Designing a nanobody against a J domain-containing protein

The nanobody covers a largely helical surface of its target, a J domain-containing protein. Lysines and acidic side chains surround exposed aromatic rings, and a tryptophan-rich stretch of loop lies alongside. Every effect on binding described here comes from computational assessment of predicted structures, and nothing is measured.

Target sequence: MNYYDILGVDENADSESIKKAYKKLAKKHHPDLNPENVKSSEEHFKKINEAYHVLIDDKEREKYDQFGSEYIPRKAPQWQATNVWTGTWDYIR

Starting nanobody: QVQLVESGGGLVQAGGSLRLSCAASGSGVIFLSPGWYRQAPGKQRELVAVILPAGATYYADSVEGRSTISSDNAKNTVYLQLSSLKPEDTAVYYCNAYALPRRNLTDLLKYWGQGTQVTVSS

Folding the sequences together gives this model.
Amino acid sequence: MNYYDILGVDENADSESIKKAYKKLAKKHHPDLNPENVKSSEEHFKKINEAYHVLIDDKEREKYDQFGSEYIPRKAPQWQATNVWTGTWDYIR
Amino acid sequence: QVQLVESGGGLVQAGGSLRLSCAASGSGVIFLSPGWYRQAPGKQRELVAVILPAGATYYADSVEGRSTISSDNAKNTVYLQLSSLKPEDTAVYYCNAYALPRRNLTDLLKYWGQGTQVTVSS
């Protein structure tokens, strides 16, 4: 299941569509809002966040589109990985 | 090392207000979705408020209309403003947040502060 499938968006989706899909799924699967299913919710939440952080950044999305299954997000891109707590989770943008 | 440190608790009369603060420090993570829990004596820890990713907020029914969660990016701080306080609000309040390790976006970490006591007298 690719990142576009995870967010339920078209492979040509713009950033606004990606943000909208992310907001919906992050609320649905948030572990704090799903106390009866914490493990399952954390699993979904991990996948949604990984997909979002790659697809919302134009540079990382280009790499993902180019390399597909060979793309390895295990080491965060420098700009994403250097984001310290911003208090509003705006670094998700 | 990542730390969340709460402050702003104390003794307050019923009907009063408090602003709790949670300062985040450290590096190597991307913080997600800060929130507040509380635990009254003899009770289970319960969610109070959370900032969902992308900024939407959620409040437990028990504090809806009497609380506001907000943040200040420049200070790496999240706030919980409590108003119209009741003796039932007496608890230890804990800040929490999810985070993604800088070196592994496929992992998910959860951090907790040590708590700050709020005591509401009648």
């Amino acid at each position: 299941m690719n990142y576009y499938d995870i967010l339920g968006v078209d492979e040509n989706a713009d950033s606004e569509s990606i943000k909208k899909a992310y907001k919906k799924l992050a609320k649905k699967h948030h572990p704090d809002l799903n106390p009866e299913n914490v493990k399952s919710s954390e699993e979904h939440f991990k996948k949604i966040n990984e997909a979002y952080h790659v697809l919302i950044d134009d540079k990382e999305r280009e790499k993902y589109d180019q390399f597909g299954s060979e793309y390895i997000p295990r080491k965060a891109p420098q700009w994403q990985a250097t984001n310290v707590w911003t208090g509003t989770w705006d670094y998700i943008r | 090392q990542v730390q969340l440190v709460e402050s702003g608790g104390g003794l307050v009369q019923a009907g009063g207000s408090l602003r709790l603060s949670c300062a985040a420090s450290g590096s190597g993570v991307i913080f997600l979705s800060p929130g507040w829990y509380r635990q009254a004596p003899g009770k289970q820890r319960e969610l109070v408020a959370v900032i969902l990713p992308a900024g939407a907020t959620y409040y437990a029914d028990s504090v809806e209309g009497r609380s506001t969660i907000s943040s200040d990016n420049a200070k790496n701080t999240v706030y919980l403003q409590l108003s119209s306080l009741k003796p039932e609000d007496t608890a230890v309040y804990y800040c929490n947040a999810y985070a993604l390790p800088r070196r592994n976006l496929t992992d998910l970490l959860k951090y907790w502060g040590q708590g700050t006591q709020v005591t509401v007298s009648s």

Numbering is sequential along each chain, without an antibody scheme. Each candidate is made from, and compared with, the parent sequence, meaning the best design so far.

Candidate 1. Ala97Tyr enlarges a CDR3 residue that rests against target Trp85. In this variant, predicted recognition of the target is poorer than in the parent sequence. The tyrosine finds no stable partner, the pose shifts, and binder Leu4, Ala24 and Phe31 all lose Trp85. The ring is probably too bulky here.

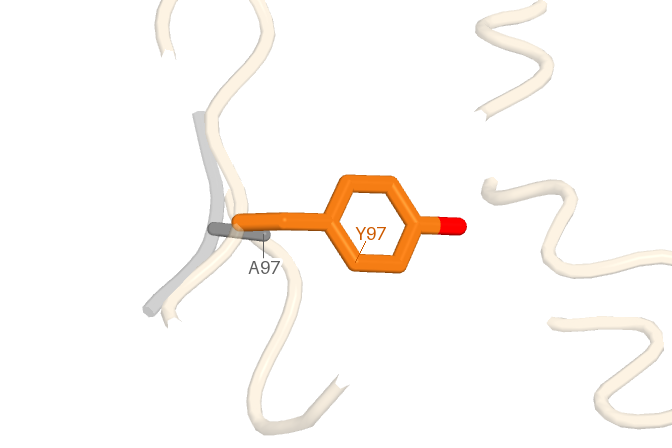
Ala97Tyr, with the old binder laid onto the new pose; old side chains are gray, new ones orange and target residues blue, though none is near enough to draw here. Throughout, dashed lines are the polar contacts of just the one model drawn; the discussion ignores those that don't recur across predictions.

Candidate 2. Leu32Ile reshapes a CDR1 side chain touching target Trp89 and Ile92. The computed verdict is inconsequential. Isoleucine meets target Phe45 in a shifted pose, while binder Leu4 and Ala97 lose target Trp85, suggesting an even exchange of hydrophobic contacts.

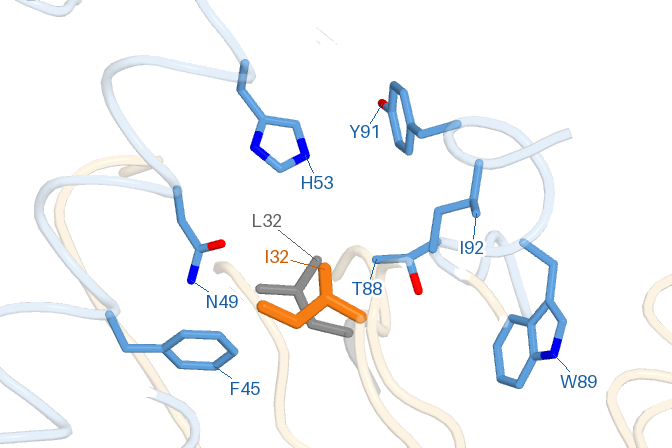
Leu32Ile with target Phe45, Trp89 and Ile92.

Candidate 3. Tyr98Lys replaces a CDR3 ring that lies against target His30, Pro31 and Phe45 and hydrogen-bonds to Glu42. The edit appears to impair predicted binding. The pose shifts, and salt bridges join Lys98 to target Asp32 and binder Lys110 to target Glu42. Charge pairing seems a poor substitute for the ring's broad packing.

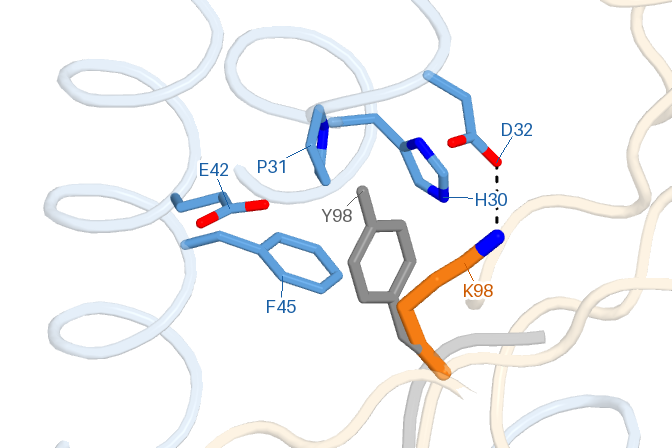
Tyr98Lys with target His30, Pro31, Asp32, Glu42 and Phe45.

Candidate 4. Ser33Phe+Tyr98Arg changes the same tyrosine and a CDR1 serine that hydrogen-bonds to target His30. Think of this pair as a large downgrade to predicted binding. No reliable pose emerges. Removing two partners of His30 could be responsible, but neither edit can be blamed alone.

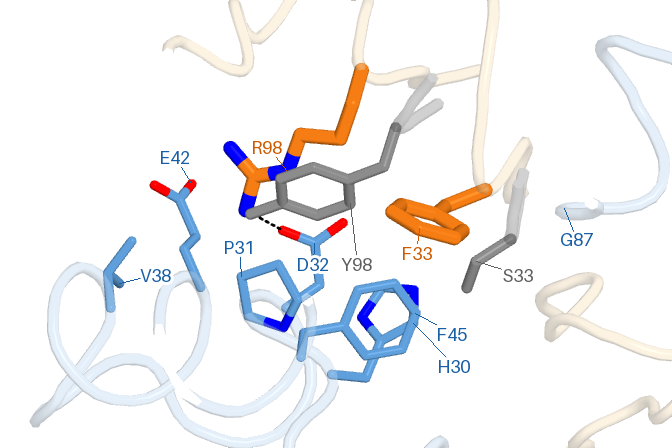
Ser33Phe+Tyr98Arg with target His30, Asp32 and Phe45.

Candidate 5. Leu52Glu puts a charge where CDR2 touches target Lys27, His30 and Leu33. Here's the takeaway: predicted binding deteriorates. Glutamate keeps Lys27 and Leu33 but loses His30 and forms no salt bridge, and the shifted pose sheds contacts with target Trp85. Despite the nearby lysine, this spot seems to prefer a nonpolar side chain.

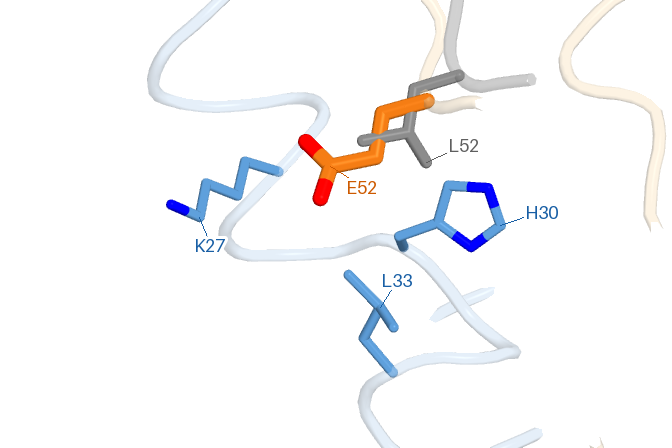
Leu52Glu with target Lys27, His30 and Leu33.

Candidate 6. Arg102Leu+Leu108Glu alters CDR3, where Arg102 pairs its backbone with target Ala76 and touches Ala81, and Leu108 covers target Phe45 and Lys46. In this variant, modelled recognition is poorer than in the parent sequence. Leu102 merely rests against Ala76, Glu108 has no lasting contact, and binder Tyr98 loses target His30. Either the lost backbone bond or the lost packing could account for this.

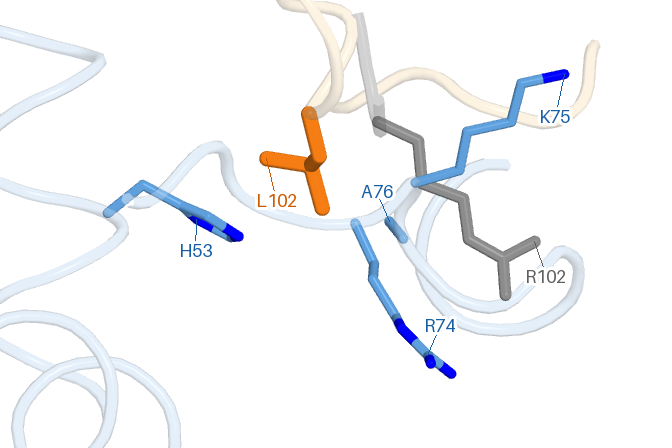
Arg102Leu, with the old binder laid onto the new pose, beside target His53, Arg74, Lys75 and Ala76.

Candidate 7. Ala54Leu extends a CDR2 residue that touches target Lys23. The computed verdict is beneficial, and this becomes the parent sequence. Leucine spans target Lys19, Tyr22 and Lys23, and its backbone hydrogen-bonds to that of Thr86. Lysine is hydrocarbon below its charged tip, so these stalks and the ring probably offer leucine a nonpolar ledge.

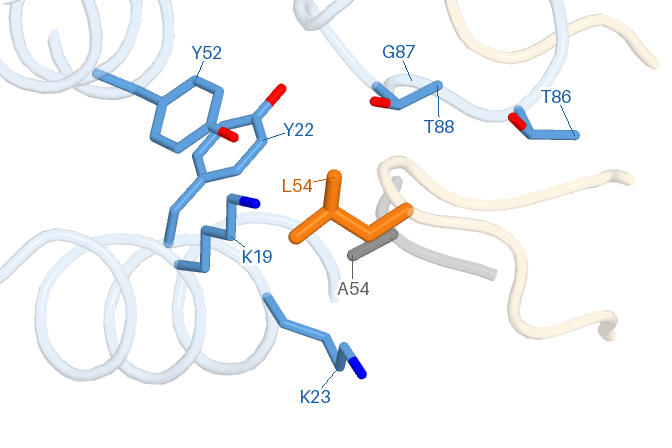
Ala54Leu with target Lys19, Tyr22, Lys23 and Thr86.

Candidate 8. Leu54Thr places a shorter, polar residue on that ledge. It appears to impair predicted binding, so leucine stays. In a shifted pose, threonine touches target Lys23 and Ile92 but gives up Lys19, Tyr22 and the Thr86 bond, supporting the idea that nonpolar reach matters here.

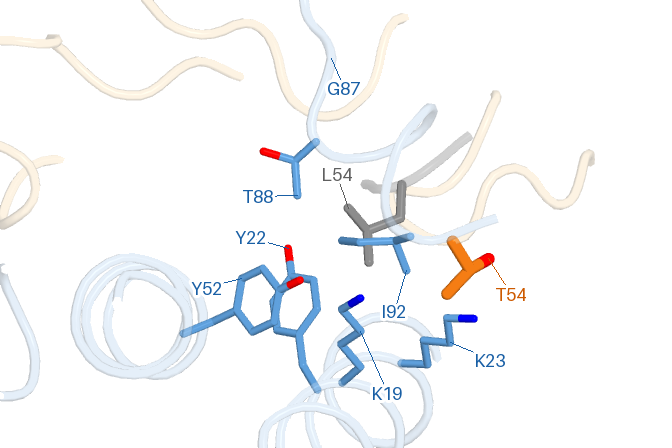
Leu54Thr with target Lys19, Tyr22, Lys23 and Ile92.

Candidate 9. Pro53Leu replaces a CDR2 proline nestled against target Tyr22, Ala26 and Phe45. Think of it as a large downgrade to expected binding. Leucine touches the same residues, so the contacts do not explain the drop.

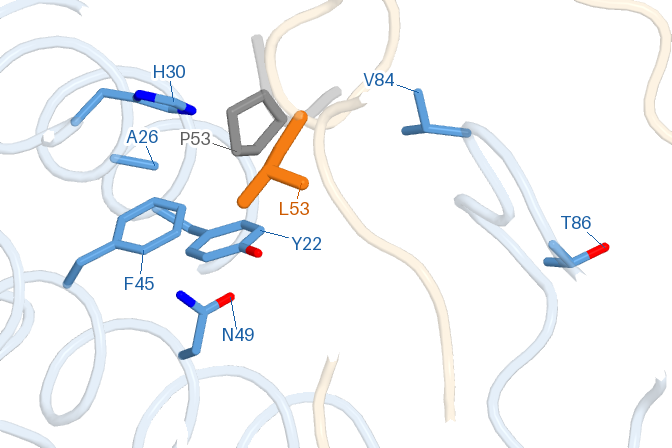
Pro53Leu with target Tyr22, Ala26 and Phe45.

Candidate 10. Val50Ile enlarges a CDR2 residue that only grazes target His30, Asp32 and Leu33. The takeaway: predicted binding holds steady, and the edit is not kept. Isoleucine settles against these residues, while binder Tyr98 switches its hydrogen bond from target Glu42 to Asp32. Closer packing here apparently adds little.

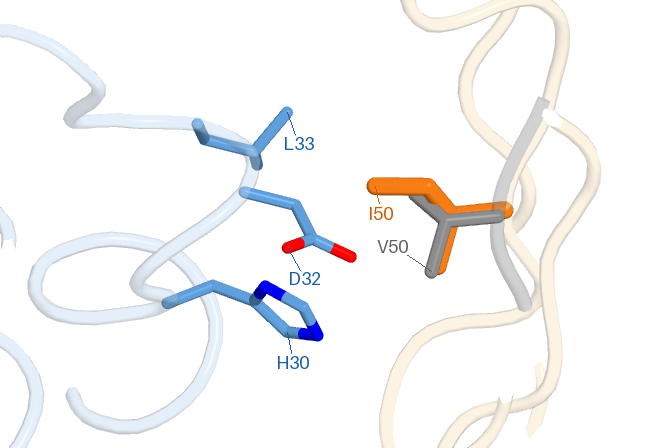
Val50Ile with target His30, Asp32 and Leu33.

Candidate 11. Ser33Asp+Leu108Phe changes the serine bonded to target His30 and the leucine covering target Phe45 and Lys46. In this variant, predicted recognition is far poorer than in the parent sequence. The pose is too uncertain to interpret. A buried charge or an oversized ring might be responsible, but the effects cannot be separated.

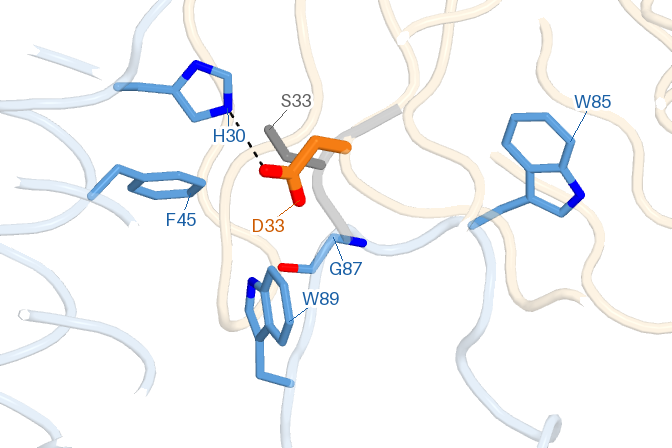
Ser33Asp with target His30, Phe45 and Trp85.

Candidate 12. Pro34Leu+Pro53Tyr replaces a CDR1 proline, currently without a stable partner, and the CDR2 proline against target Tyr22, Ala26 and Phe45. The computed verdict is inconsequential, and neither edit is kept. The pose shifts, with Leu34 on target Trp85 and Tyr53 on target Tyr22, Tyr52 and Trp85. Binder Pro53 is thus replaceable in some settings, perhaps through aromatic packing or compensation by Leu34.

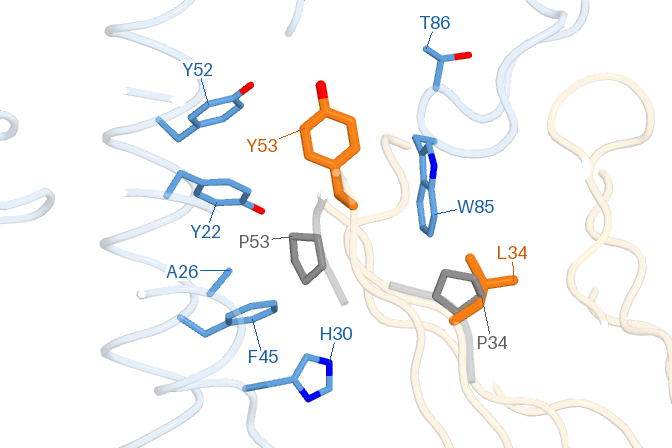
Pro34Leu+Pro53Tyr with target Tyr22, Tyr52 and Trp85.

Candidate 13. Ile30Val trims a CDR1 residue that touches target Ile92. It appears to have essentially no effect on predicted binding, so isoleucine stays. Valine meets target Trp79 and Trp89 instead, probably trading one nonpolar contact for comparable ones.

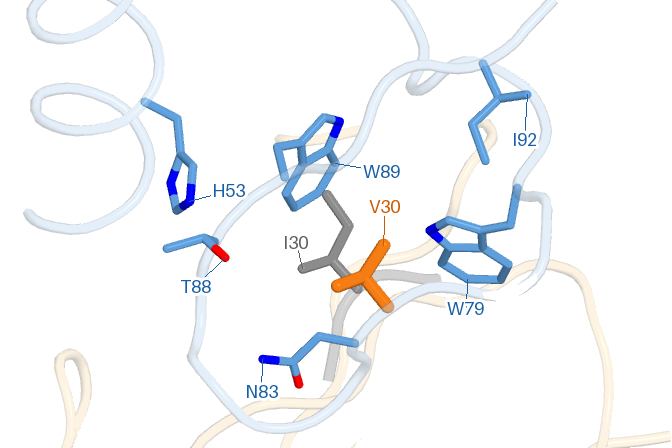
Ile30Val with target Trp79, Trp89 and Ile92.

Candidate 14. Leu105Met changes a CDR3 residue that skims target Glu50, His53, Pro73 and Arg74. Think of it as neutral for modelled binding, and it is not kept. Methionine lies against His53, but binder Arg102 loses its backbone bond to target Ala76, possibly cancelling any gain.

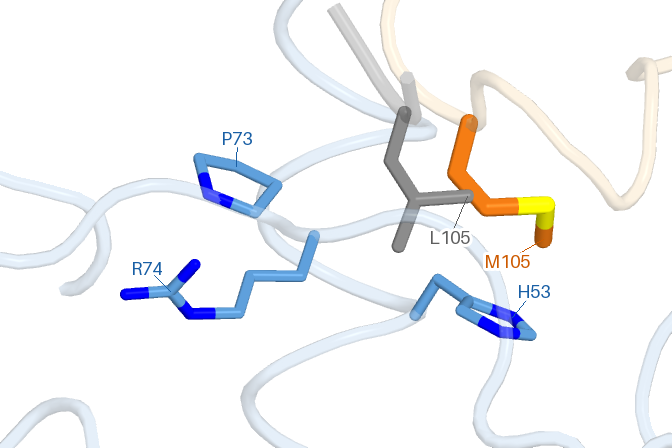
Leu105Met with target His53, Pro73 and Arg74.

Candidate 15. Leu32Val+Thr106Ser shortens two side chains. In CDR1, Leu32 now only brushes target Asn49 and Gly87; in CDR3, Thr106 makes a backbone hydrogen bond to target Lys46 and touches Glu50 and Pro73. The takeaway: predicted binding improves, and both edits enter the parent sequence. Val32 meets target Phe45, while Ser106 retains Glu50. The Phe45 contact may help, but isoleucine made it without benefit in candidate 2, and neither edit can take sole credit.

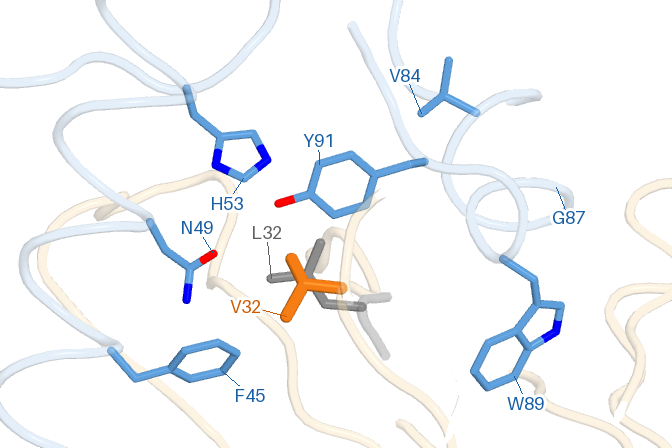
Leu32Val with target Phe45, Asn49 and Gly87.

Candidate 16. Pro34Met replaces the CDR1 proline, which now rests on target Trp89. In this variant, predicted recognition is improved over the parent sequence, and the edit is kept. Methionine retains Trp89. Binder Val32 gains target Asn49, binder Val50 gains target His30, and binder Leu54 makes a backbone hydrogen bond to target Lys23, although some nearby packing is lost. Exchanging rigid proline for a flexible side chain may let the loops settle differently.

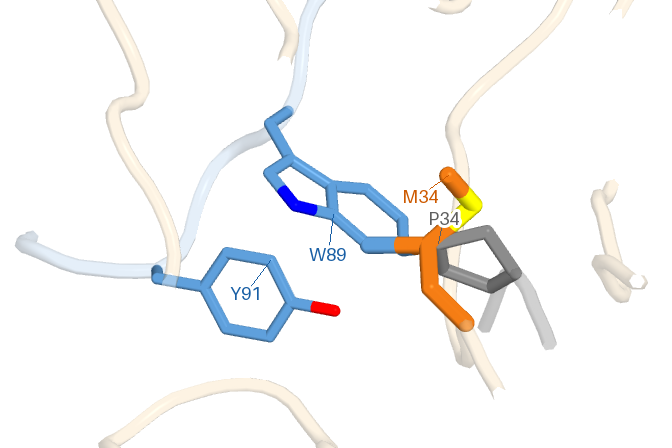
Pro34Met with target Trp89 and Tyr91.

The best design overall carries Leu32Val+Pro34Met+Ala54Leu+Thr106Ser. Its predicted binding is far better than that of the starting nanobody, and its interface is modelled with confidence.

Final sequence: QVQLVESGGGLVQAGGSLRLSCAASGSGVIFVSMGWYRQAPGKQRELVAVILPLGATYYADSVEGRSTISSDNAKNTVYLQLSSLKPEDTAVYYCNAYALPRRNLSDLLKYWGQGTQVTVSS

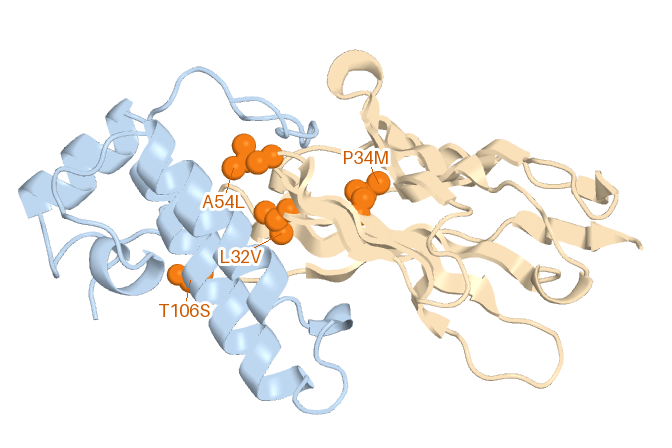
The whole final complex, with the target pale blue, the binder pale orange and the side chains that differ from the start as orange spheres.

The predictions favor a binder that lays nonpolar CDR2 side chains along the target's lysine-rich helix, with Leu54 against target Lys19 and Lys23, and Leu52 against target Ala26, Lys27 and the adjoining His30. Between those leucines, binder Pro53 meets target Tyr22. Binder Tyr98 supplies a ring across target His30, Pro31 and Phe45, with binder Val32 and Leu108 also covering Phe45. Hydrogen bonds complete the patch, from binder Ser33 to target His30 and from binder Tyr37, Asn96 and Tyr98 to target Asp32. Methionine is favored at binder position 34, beside target Trp89, and the smaller Val32 and Ser106 are favored as a pair.

On the binder, the predictions discourage tyrosine at 97, leucine at 53, threonine at 54, and trading packing for charge at 52 or 98. Ser33 and Leu108 are best retained, although the evidence comes only from paired edits. Conservative nonpolar swaps at 30, 50 and 105 are expected to change little.